Substitutions in a nanobody directed against osmotically-inducible protein Y

The starting design was a 124-residue nanobody (VHH), modelled against a helix and the adjoining loop and strand of osmotically-inducible protein Y from unclassified Acidobacteriota. All structures and effects on binding described here were computed, not measured.

Target sequence: MITRQLVRRTAAAITIAWLLPLMFAACGKTVGETIDDATITARVKTALLNDPQVGGMKIDVDTTQGVVTMSGTVKDRAEETRAVELARKTPGVKDVKSTLQVNPQ

Starting nanobody sequence: QVKLEESGGGSVQTGGSLRLTCAASGRIDSDYYMGWFRQAPGKEREFVSGIAVLLGIKGYADSVKGRFTISRDNAKNTVDLQMNSLKPEDTAIYYCAAIDLSGGVSPNSDDAYWGQGTQVTVSS

Folding the sequences together gives this model.
Amino acid sequence: MITRQLVRRTAAAITIAWLLPLMFAACGKTVGETIDDATITARVKTALLNDPQVGGMKIDVDTTQGVVTMSGTVKDRAEETRAVELARKTPGVKDVKSTLQVNPQ
Amino acid sequence: QVKLEESGGGSVQTGGSLRLTCAASGRIDSDYYMGWFRQAPGKEREFVSGIAVLLGIKGYADSVKGRFTISRDNAKNTVDLQMNSLKPEDTAIYYCAAIDLSGGVSPNSDDAYWGQGTQVTVSS
Repeated sequence: MITRQLVRRTAAAITIAWLLPLMFAACGKTVGETIDDATITARVKTALLNDPQVGGMKIDVDTTQGVVTMSGTVKDRAEETRAVELARKTPGVKDVKSTLQVNPQ
Repeated sequence: QVKLEESGGGSVQTGGSLRLTCAASGRIDSDYYMGWFRQAPGKEREFVSGIAVLLGIKGYADSVKGRFTISRDNAKNTVDLQMNSLKPEDTAIYYCAAIDLSGGVSPNSDDAYWGQGTQVTVSS
């Protein structure tokens, strides 16, 4: 005769003991990180070169203490706005000064 | 002085893939932007894709986003363009260009080095 097993002790919940380390790589603490002016210049120039609207334009980029100065010639005001916007989005840029001239020719 | 050499061009059917390679040689002591440009018959040369080699920042023309991937090989000093899902509209001569990113000087023809070009033909 097969005996009945009616008595149950407390069921131990087996939890996975491997606690994964919580990495906040996406939420990095780079607030206040210093980026040198040469790196900022290279990043801004890259953003301009990658943009189909402004990538062929003769835009000079100079960076001093995080302040980007843009000079040269663009075809219209929309392209000036685009170039300034790309510079402002660039990491490390503190401010943007535009001396770009609009020359439709 | 930098010299550029393109390879990997050829003929494929629509939906096919090709991998272009741009090999740079010469003195490289600053950061470069390496870009792919193309020119179809009767059209002006247009931007395809580019990468700031040391920064790793990549760009793509809207017409190739999701189909083309630019990458670099640090050991070989090359930049590759993987072209997937090719269309007849992608038929062109593809040129590699290198543009010095150092200083405040804008890119222009004097600051750019160009390869000889490689033909890509995509048949229907």

Residues are numbered sequentially along each chain, not by an antibody scheme. On the binder, Y33 of CDR1 lay against target T46, L49 and N50 and formed a hydrogen bond with N50, which framework F47 also touched. In CDR2, A52 and I57 rested on target T46, and L55 on target A42 and R43. In CDR3, I99 and P107 met target L49, L101 lay along target K45, and S106 reached target K58 and I59. Each variant was compared with the parent sequence, meaning the best design up to that point.

1. K58H replaced a binder CDR2 lysine that grazed target N50, and S106A a CDR3 serine that touched target K58 and hydrogen-bonded to the backbone of target I59. So altered, the nanobody was predicted to bind about as readily as before, and the parent was kept. The pose shifted, and A106 still touched target K58 without the hydrogen bond, suggesting that the hydroxyl was dispensable in this setting.

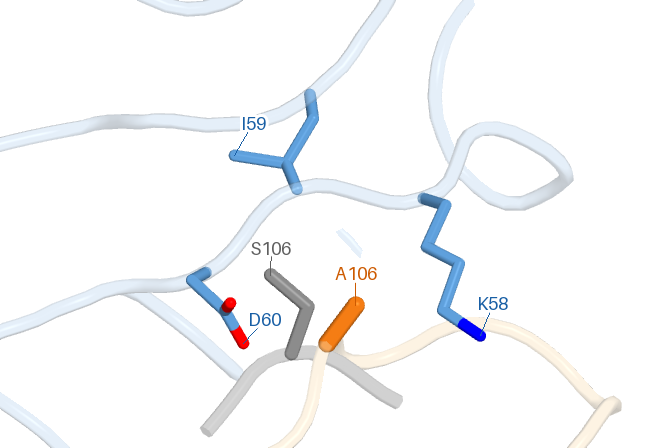
S106A near target K58, I59 and D60, with the old side chain in gray, the new one in orange and target residues in blue. These views use one predicted model apiece and draw its polar contacts as dashes; the discussion ignores those that don't recur across predictions.

2. G59R in CDR2 and G103L in CDR3 added side chains to glycines that lightly touched target N50 and K45, respectively. Relative to the parent sequence, the pair was predicted to disfavor complex formation strongly and was discarded. No reliable pose emerged. Either site may have lacked room or needed glycine's flexible backbone.

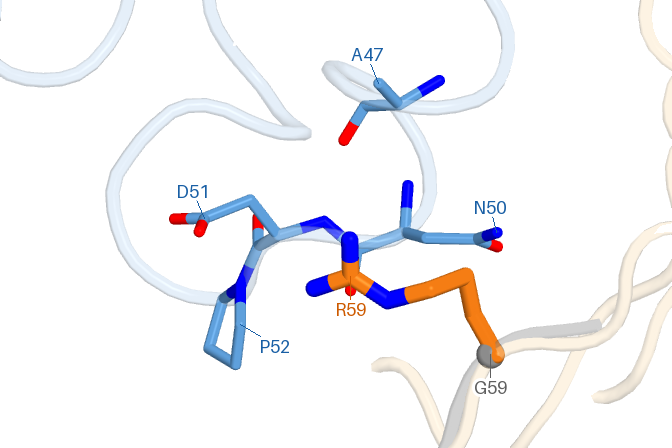
G59R with target A47, N50, D51 and P52.

3. K58N and G59S altered neighboring CDR2 residues, both in faint contact with target N50. On this prediction, they made binding weaker, and neither was retained. Binder N58 had no persistent contact, while S59 lay against target T39. The contacts did not clearly explain the decline.

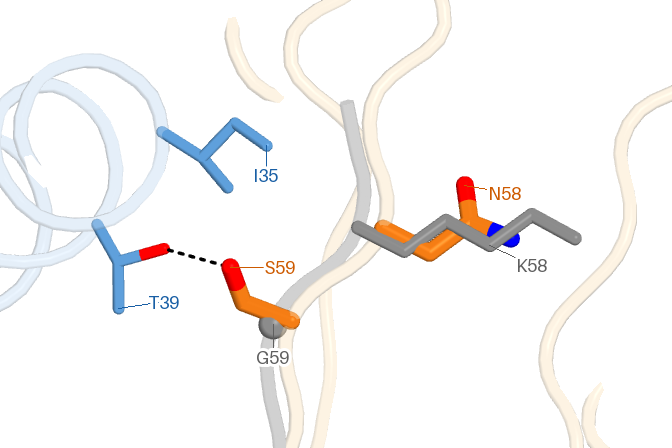
Binder substitutions G59S and K58N with target I35 and T39.

4. I57V shortened the CDR2 residue resting on target T46, and G104Q replaced a CDR3 glycine that brushed target K45 and D60. With these swapped in, the nanobody was expected to bind much like the parent, which stayed in place. V57 lost its hold on the target and Q104 only grazed target D60, so the isoleucine's packing may have contributed little here.

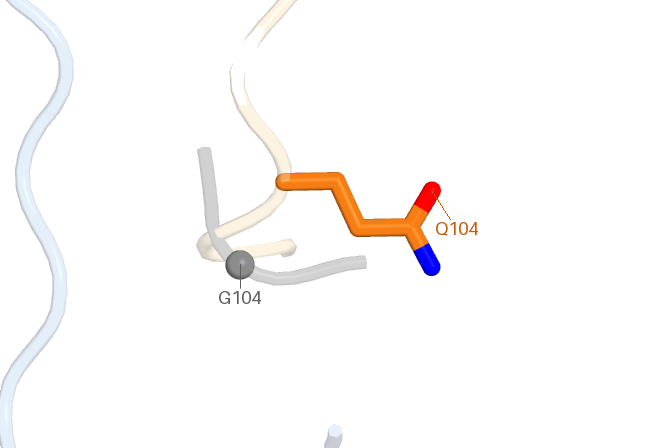
G104Q, with no target residue near enough to be drawn.

5. D110Y and D111I replaced two CDR3 aspartates, neither in steady contact with the target. After these substitutions, the nanobody was predicted to bind more tightly, and the variant became the parent sequence. In a shifted pose, Y110 lay against target K58 and the backbone of binder S102 bonded to target K45, while I111 found no lasting partner. An aromatic ring can pack along a lysine's hydrocarbon stem, but the lower negative charge or the repositioning could also have helped.

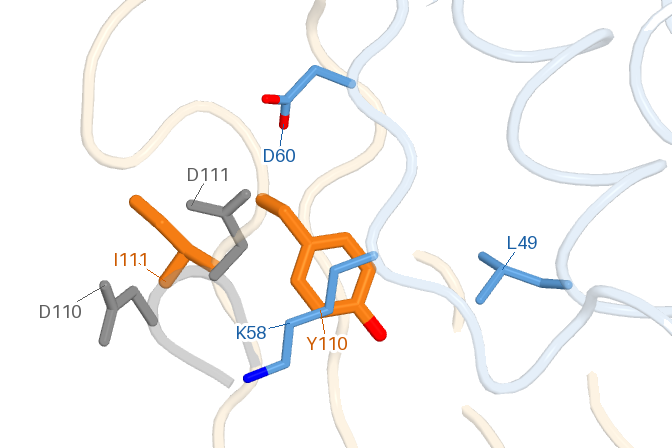
D110Y and D111I with target L49, K58 and D60.

6. D31Y in CDR1 and G59L in CDR2 enlarged residues that had just reached target A42 and N50, respectively. The computed result was a far worse binder, which was set aside. It could not be placed with confidence. As in variants 2 and 3, loss of binder G59 was a plausible cause, although it was never tested alone.

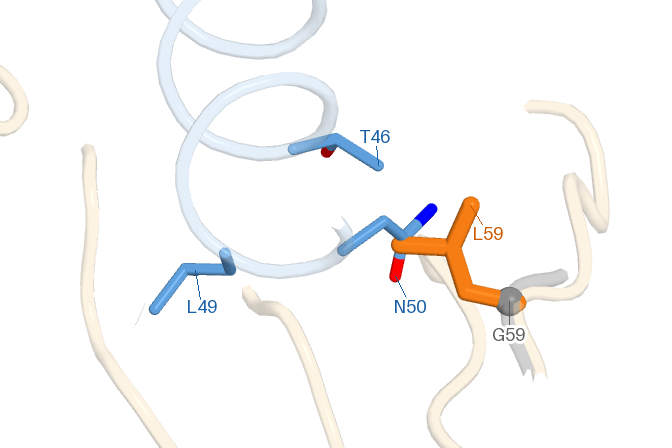
G59L with target T46, L49 and N50.

7. I99N and S109Y both fell in CDR3. In the current parent, I99 lay against target L49, while S109 hydrogen-bonded to target D60 and, through its backbone, to target K45. This variant was modelled as binding less readily and was dropped. The pose moved, leaving N99 only grazing target L49, and Y109 target I59 and D60. Binder I111 gained contact with target L49, but L55 left target R43 and G104 lost a backbone bond to target V61. A polar amide probably suited the leucine poorly, and tyrosine apparently could not reproduce the serine's bonding.

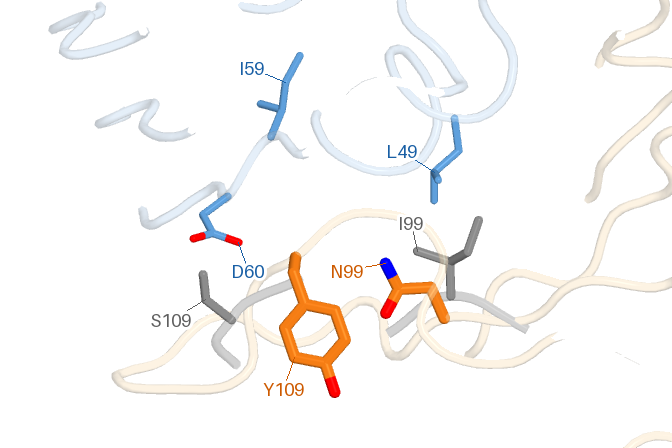
S109Y and I99N with target L49, I59 and D60.

8. S30D changed a CDR1 residue without a stable contact, while G104Y and V105I changed CDR3, where G104 bonded backbone to backbone with target V61 and V105 touched target D62. Relative to the parent, the set was predicted to disfavor the complex greatly and was not kept. No dependable pose was found, though a tyrosine might have obstructed the close approach that backbone pairing requires.

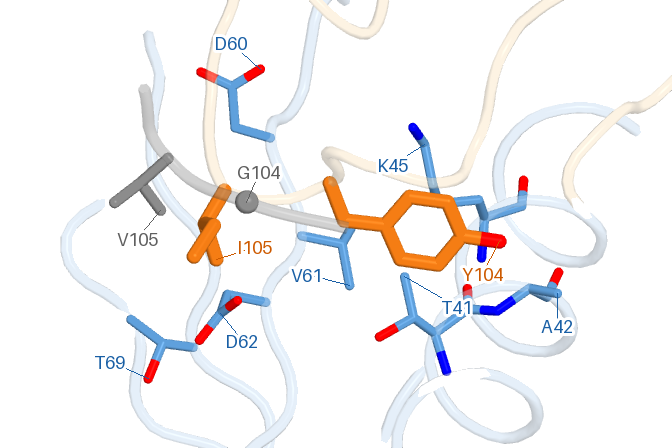
V105I and G104Y with target residues including K45, D60, V61 and D62.

9. D31S replaced the CDR1 aspartate bordering target A42, and S109N the CDR3 serine bonded to target K45 and D60. By this prediction, binding weakened, and the parent stood. S31 had no steady contact and N109 merely brushed target D60. Binder I99 and Y110 gained target M57, but Y110 left target K58, and backbone bonds from binder D100 to target K45 and from G104 to target V61 disappeared. Together with variant 7, this suggested that S109 helped position the loop in this parent.

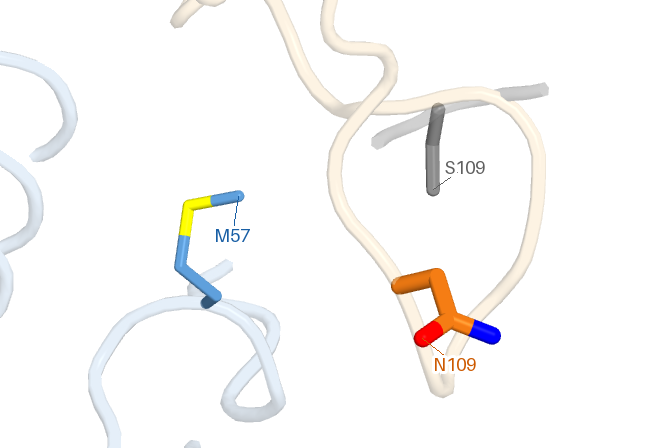
S109N with target M57.

10. G104A, P107I and Y110D altered CDR3, the last restoring the original aspartate. G104 had paired with the backbone of target V61, P107 had by now no regular contact, and Y110 had rested on target K58. With all three swapped in, the nanobody ended up a stronger predicted binder and became the parent sequence. In a new pose, A104 met target D60, I107 grazed target L49 and G55, and D110 formed a salt bridge with target K58. Target K45 now lay against binder V105 and bonded to the backbones of L101 and G103 instead of D100 and S102, while L101 left target A42. The gain plausibly came from a better fit around both lysines, but no single substitution could be credited.

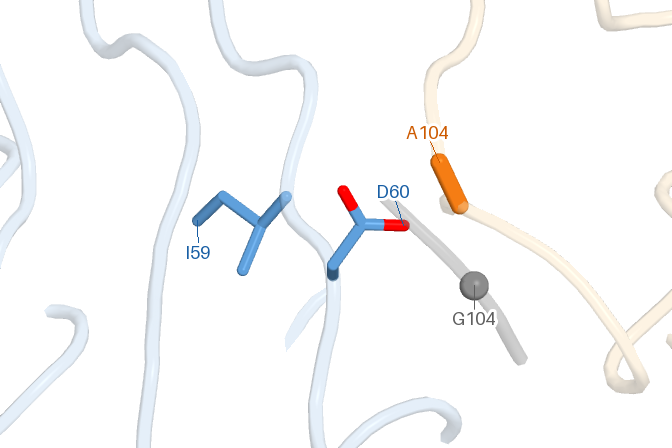
G104A with target I59 and D60.

11. V105W and I107Y put aromatic rings into CDR3. V105 had lain against target K45 and L49 and paired with the backbone of target I59, and I107 had skimmed target L49 and G55. The nanobody was now expected to bind less readily, so the parent was retained. As the pose shifted, W105 kept target K45 but bonded through its backbone to target D60, and Y107 just reached target G72. Despite new packing on target M57 and A42, binder L101 lost its bond to target K45, and S106 its hold on target M57 and K58. The rings were probably too bulky for the previous loop arrangement.

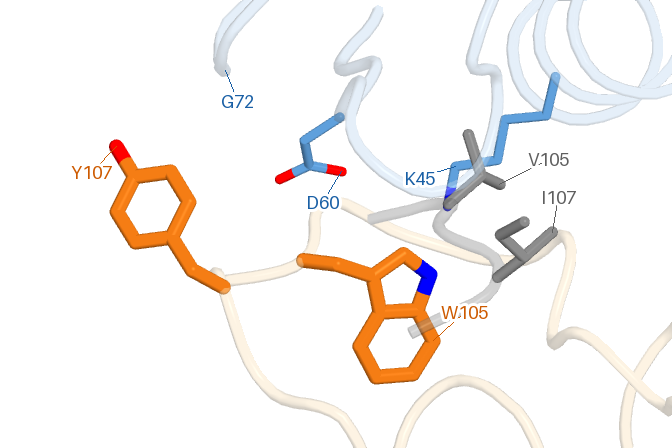
V105W and I107Y with target K45, D60 and G72.

12. I57F in CDR2 was combined with L101R and S106A in CDR3. I57 had touched target R43 and T46, L101 had packed and bonded with target K45, and S106 had touched target K58 and bonded to the backbone of target M57. Predicted binding was much weaker, and the variant was rejected. It yielded no trustworthy pose. Arginine beside target K45 may have been repelled, and the serine hydroxyl may have mattered more than in variant 1.

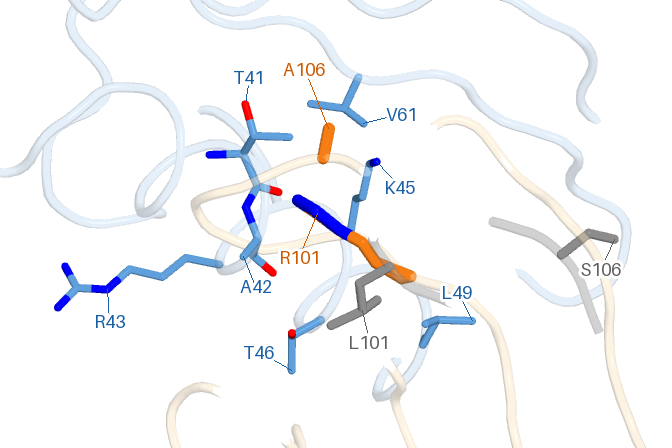
L101R and S106A with target residues including A42, R43, K45 and L49.

13. S102D, A104R and D110Q changed CDR3 residues that had, respectively, grazed target K45, rested on target D60 and formed the salt bridge with target K58. In the model, the nanobody bound far less readily, and the substitutions were discarded. The pose changed, and neither R104 nor Q110 held a contact. Target K45 bonded to the D102 backbone but lost its bonds to binder L101 and G103 and its packing with V105, while L101 regained target A42. Losing both the charge pair and the fit around K45 probably explained the decline.

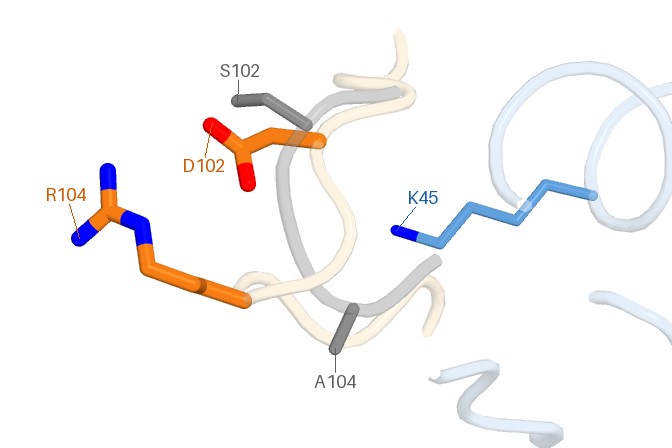
A104R and S102D with target K45.

14. Y33R replaced the CDR1 tyrosine spanning target T46, L49 and N50, and L101Y the CDR3 leucine on target K45. Compared with the parent, the pair was computed to disfavor complex formation severely and was dropped. No pose could be assigned reliably. Arginine would probably cover the helix less well than an aromatic ring, although crowding at binder position 101 could also have been responsible.

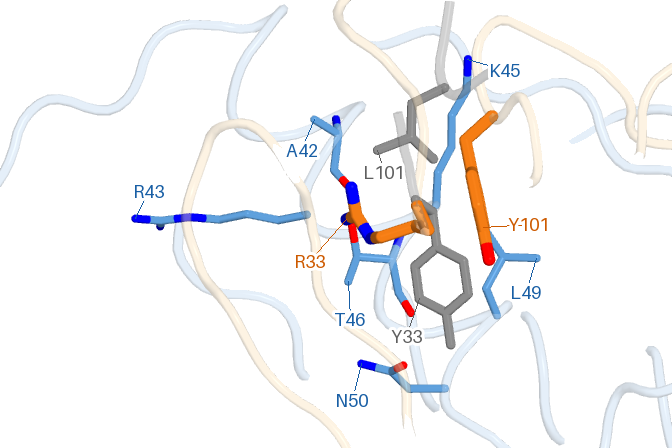
Y33R and L101Y with target residues including K45, T46, L49 and N50.

15. L55N in CDR2 and I111G in CDR3 removed hydrophobic side chains that lay on target A42 and K58, respectively. On this prediction, they made binding weaker, and the parent was kept. Neither new residue held a contact, and in the altered pose binder Y33 slid to target A38 and T39, giving up its packing on T46 and L49 and its bond to N50. One or both side chains may have kept the nanobody in register along the helix.

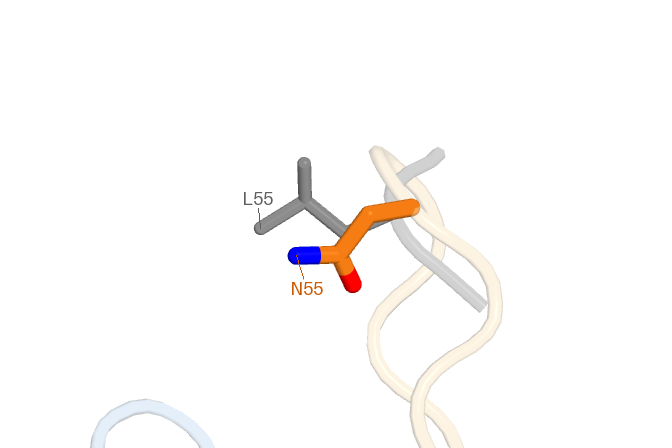
L55N, with no target residue within drawing distance.

16. G50P replaced a CDR2 glycine at the edge of target N50, and S106A the serine engaging target M57 and K58. With both swapped in, the nanobody ended up a much weaker predicted binder and was not carried forward. Its placement was uncertain. Proline may have distorted the strand leading into CDR2, but loss of the serine's hydrogen bond could not be excluded as a cause.

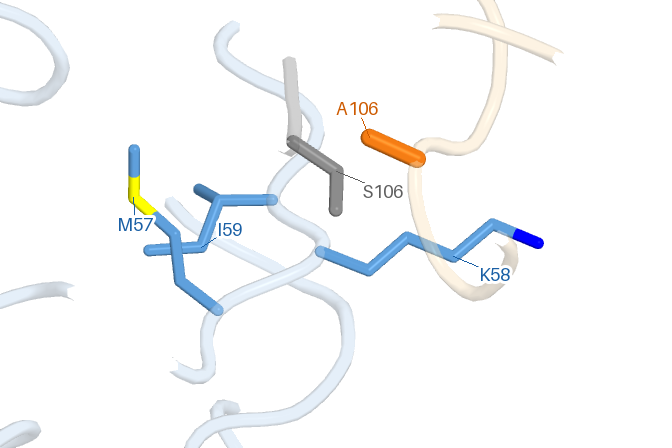
S106A with target M57, K58 and I59.

17. L55V in CDR2 and L101V in CDR3 shortened the leucines on target A42 and K45, respectively. Afterward, the nanobody was expected to bind far more loosely, and the parent remained. V55 only skimmed target T39, A42, R43 and T46, whereas V101 preserved the packing and backbone bond with target K45. Target K58 gained contact with binder A104 but lost I111 and the salt bridge to D110. Valine's shorter, β-branched shape may have loosened the helix contact and disturbed CDR3 indirectly.

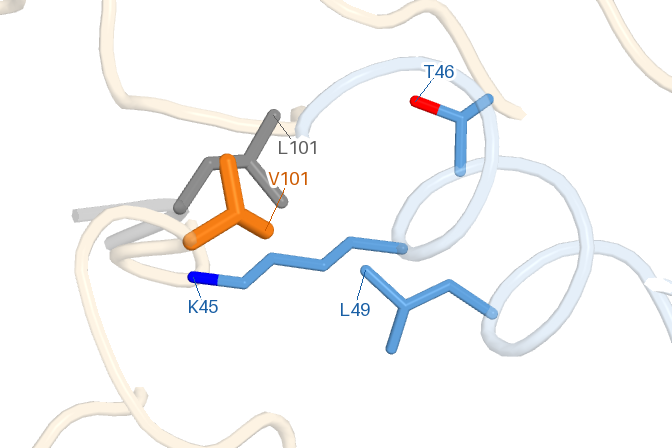
L101V with target K45, T46 and L49.

18. D31N in CDR1 and K58T in CDR2 neutralized binder residues that lightly touched target A42 and N50, respectively. The prediction was a better binder, and both substitutions were adopted. N31 and T58 made the same marginal contacts as their predecessors, so the contacts did not explain the gain.

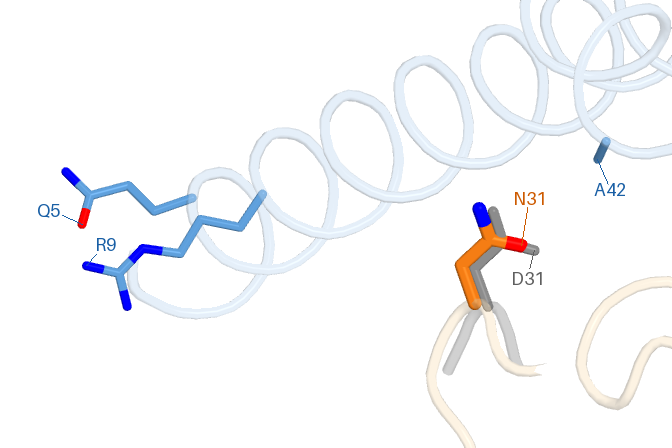
D31N with target Q5, R9 and A42.

Variant 18 was the best design overall, with a confidently modelled interface and far better predicted binding than the starting nanobody. It carried D31N, K58T, G104A, P107I and D111I.

Final nanobody sequence: QVKLEESGGGSVQTGGSLRLTCAASGRIDSNYYMGWFRQAPGKEREFVSGIAVLLGITGYADSVKGRFTISRDNAKNTVDLQMNSLKPEDTAIYYCAAIDLSGAVSINSDIAYWGQGTQVTVSS

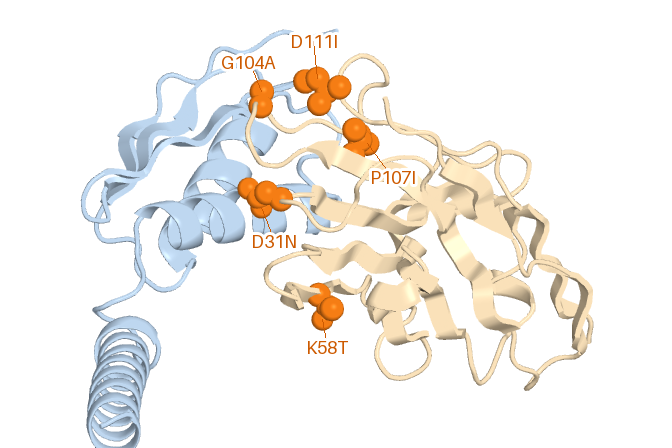
The final complex, with the target in pale blue, the binder in pale orange and side chains that differ from the start as orange spheres.

On the target helix, the predictions favored aromatic and aliphatic packing. Binder Y33 covered target T46, L49 and N50 while bonding to N50, supported by F47 on target N50, A52 and I57 on target T46, L55 on target A42 and I99 on target L49.

They also favored a CDR3 fitted around the target's lysines. Target K45 took backbone bonds from binder L101 and G103 and aliphatic packing from L101 and V105, while target K58 took an acidic partner in D110 and packing from S106 and I111. A compact A104 lay on target D60, I107 rested on target G55, and V105 and S106 bonded to the backbones of target I59 and M57, respectively. Neutral polar residues at binder positions 31 and 58 were favored only as the N31 and T58 combination.

Predicted binding fell in variants that replaced binder Y33, L55, I99, L101 or S109, gave up the glycines at 50, 59 or 103, or placed aromatic residues at 104, 105 or 107 or arginine at 104. Because these substitutions were always made in combination, the case for avoiding them was firmest where the decline recurred, as at binder G59 and L101.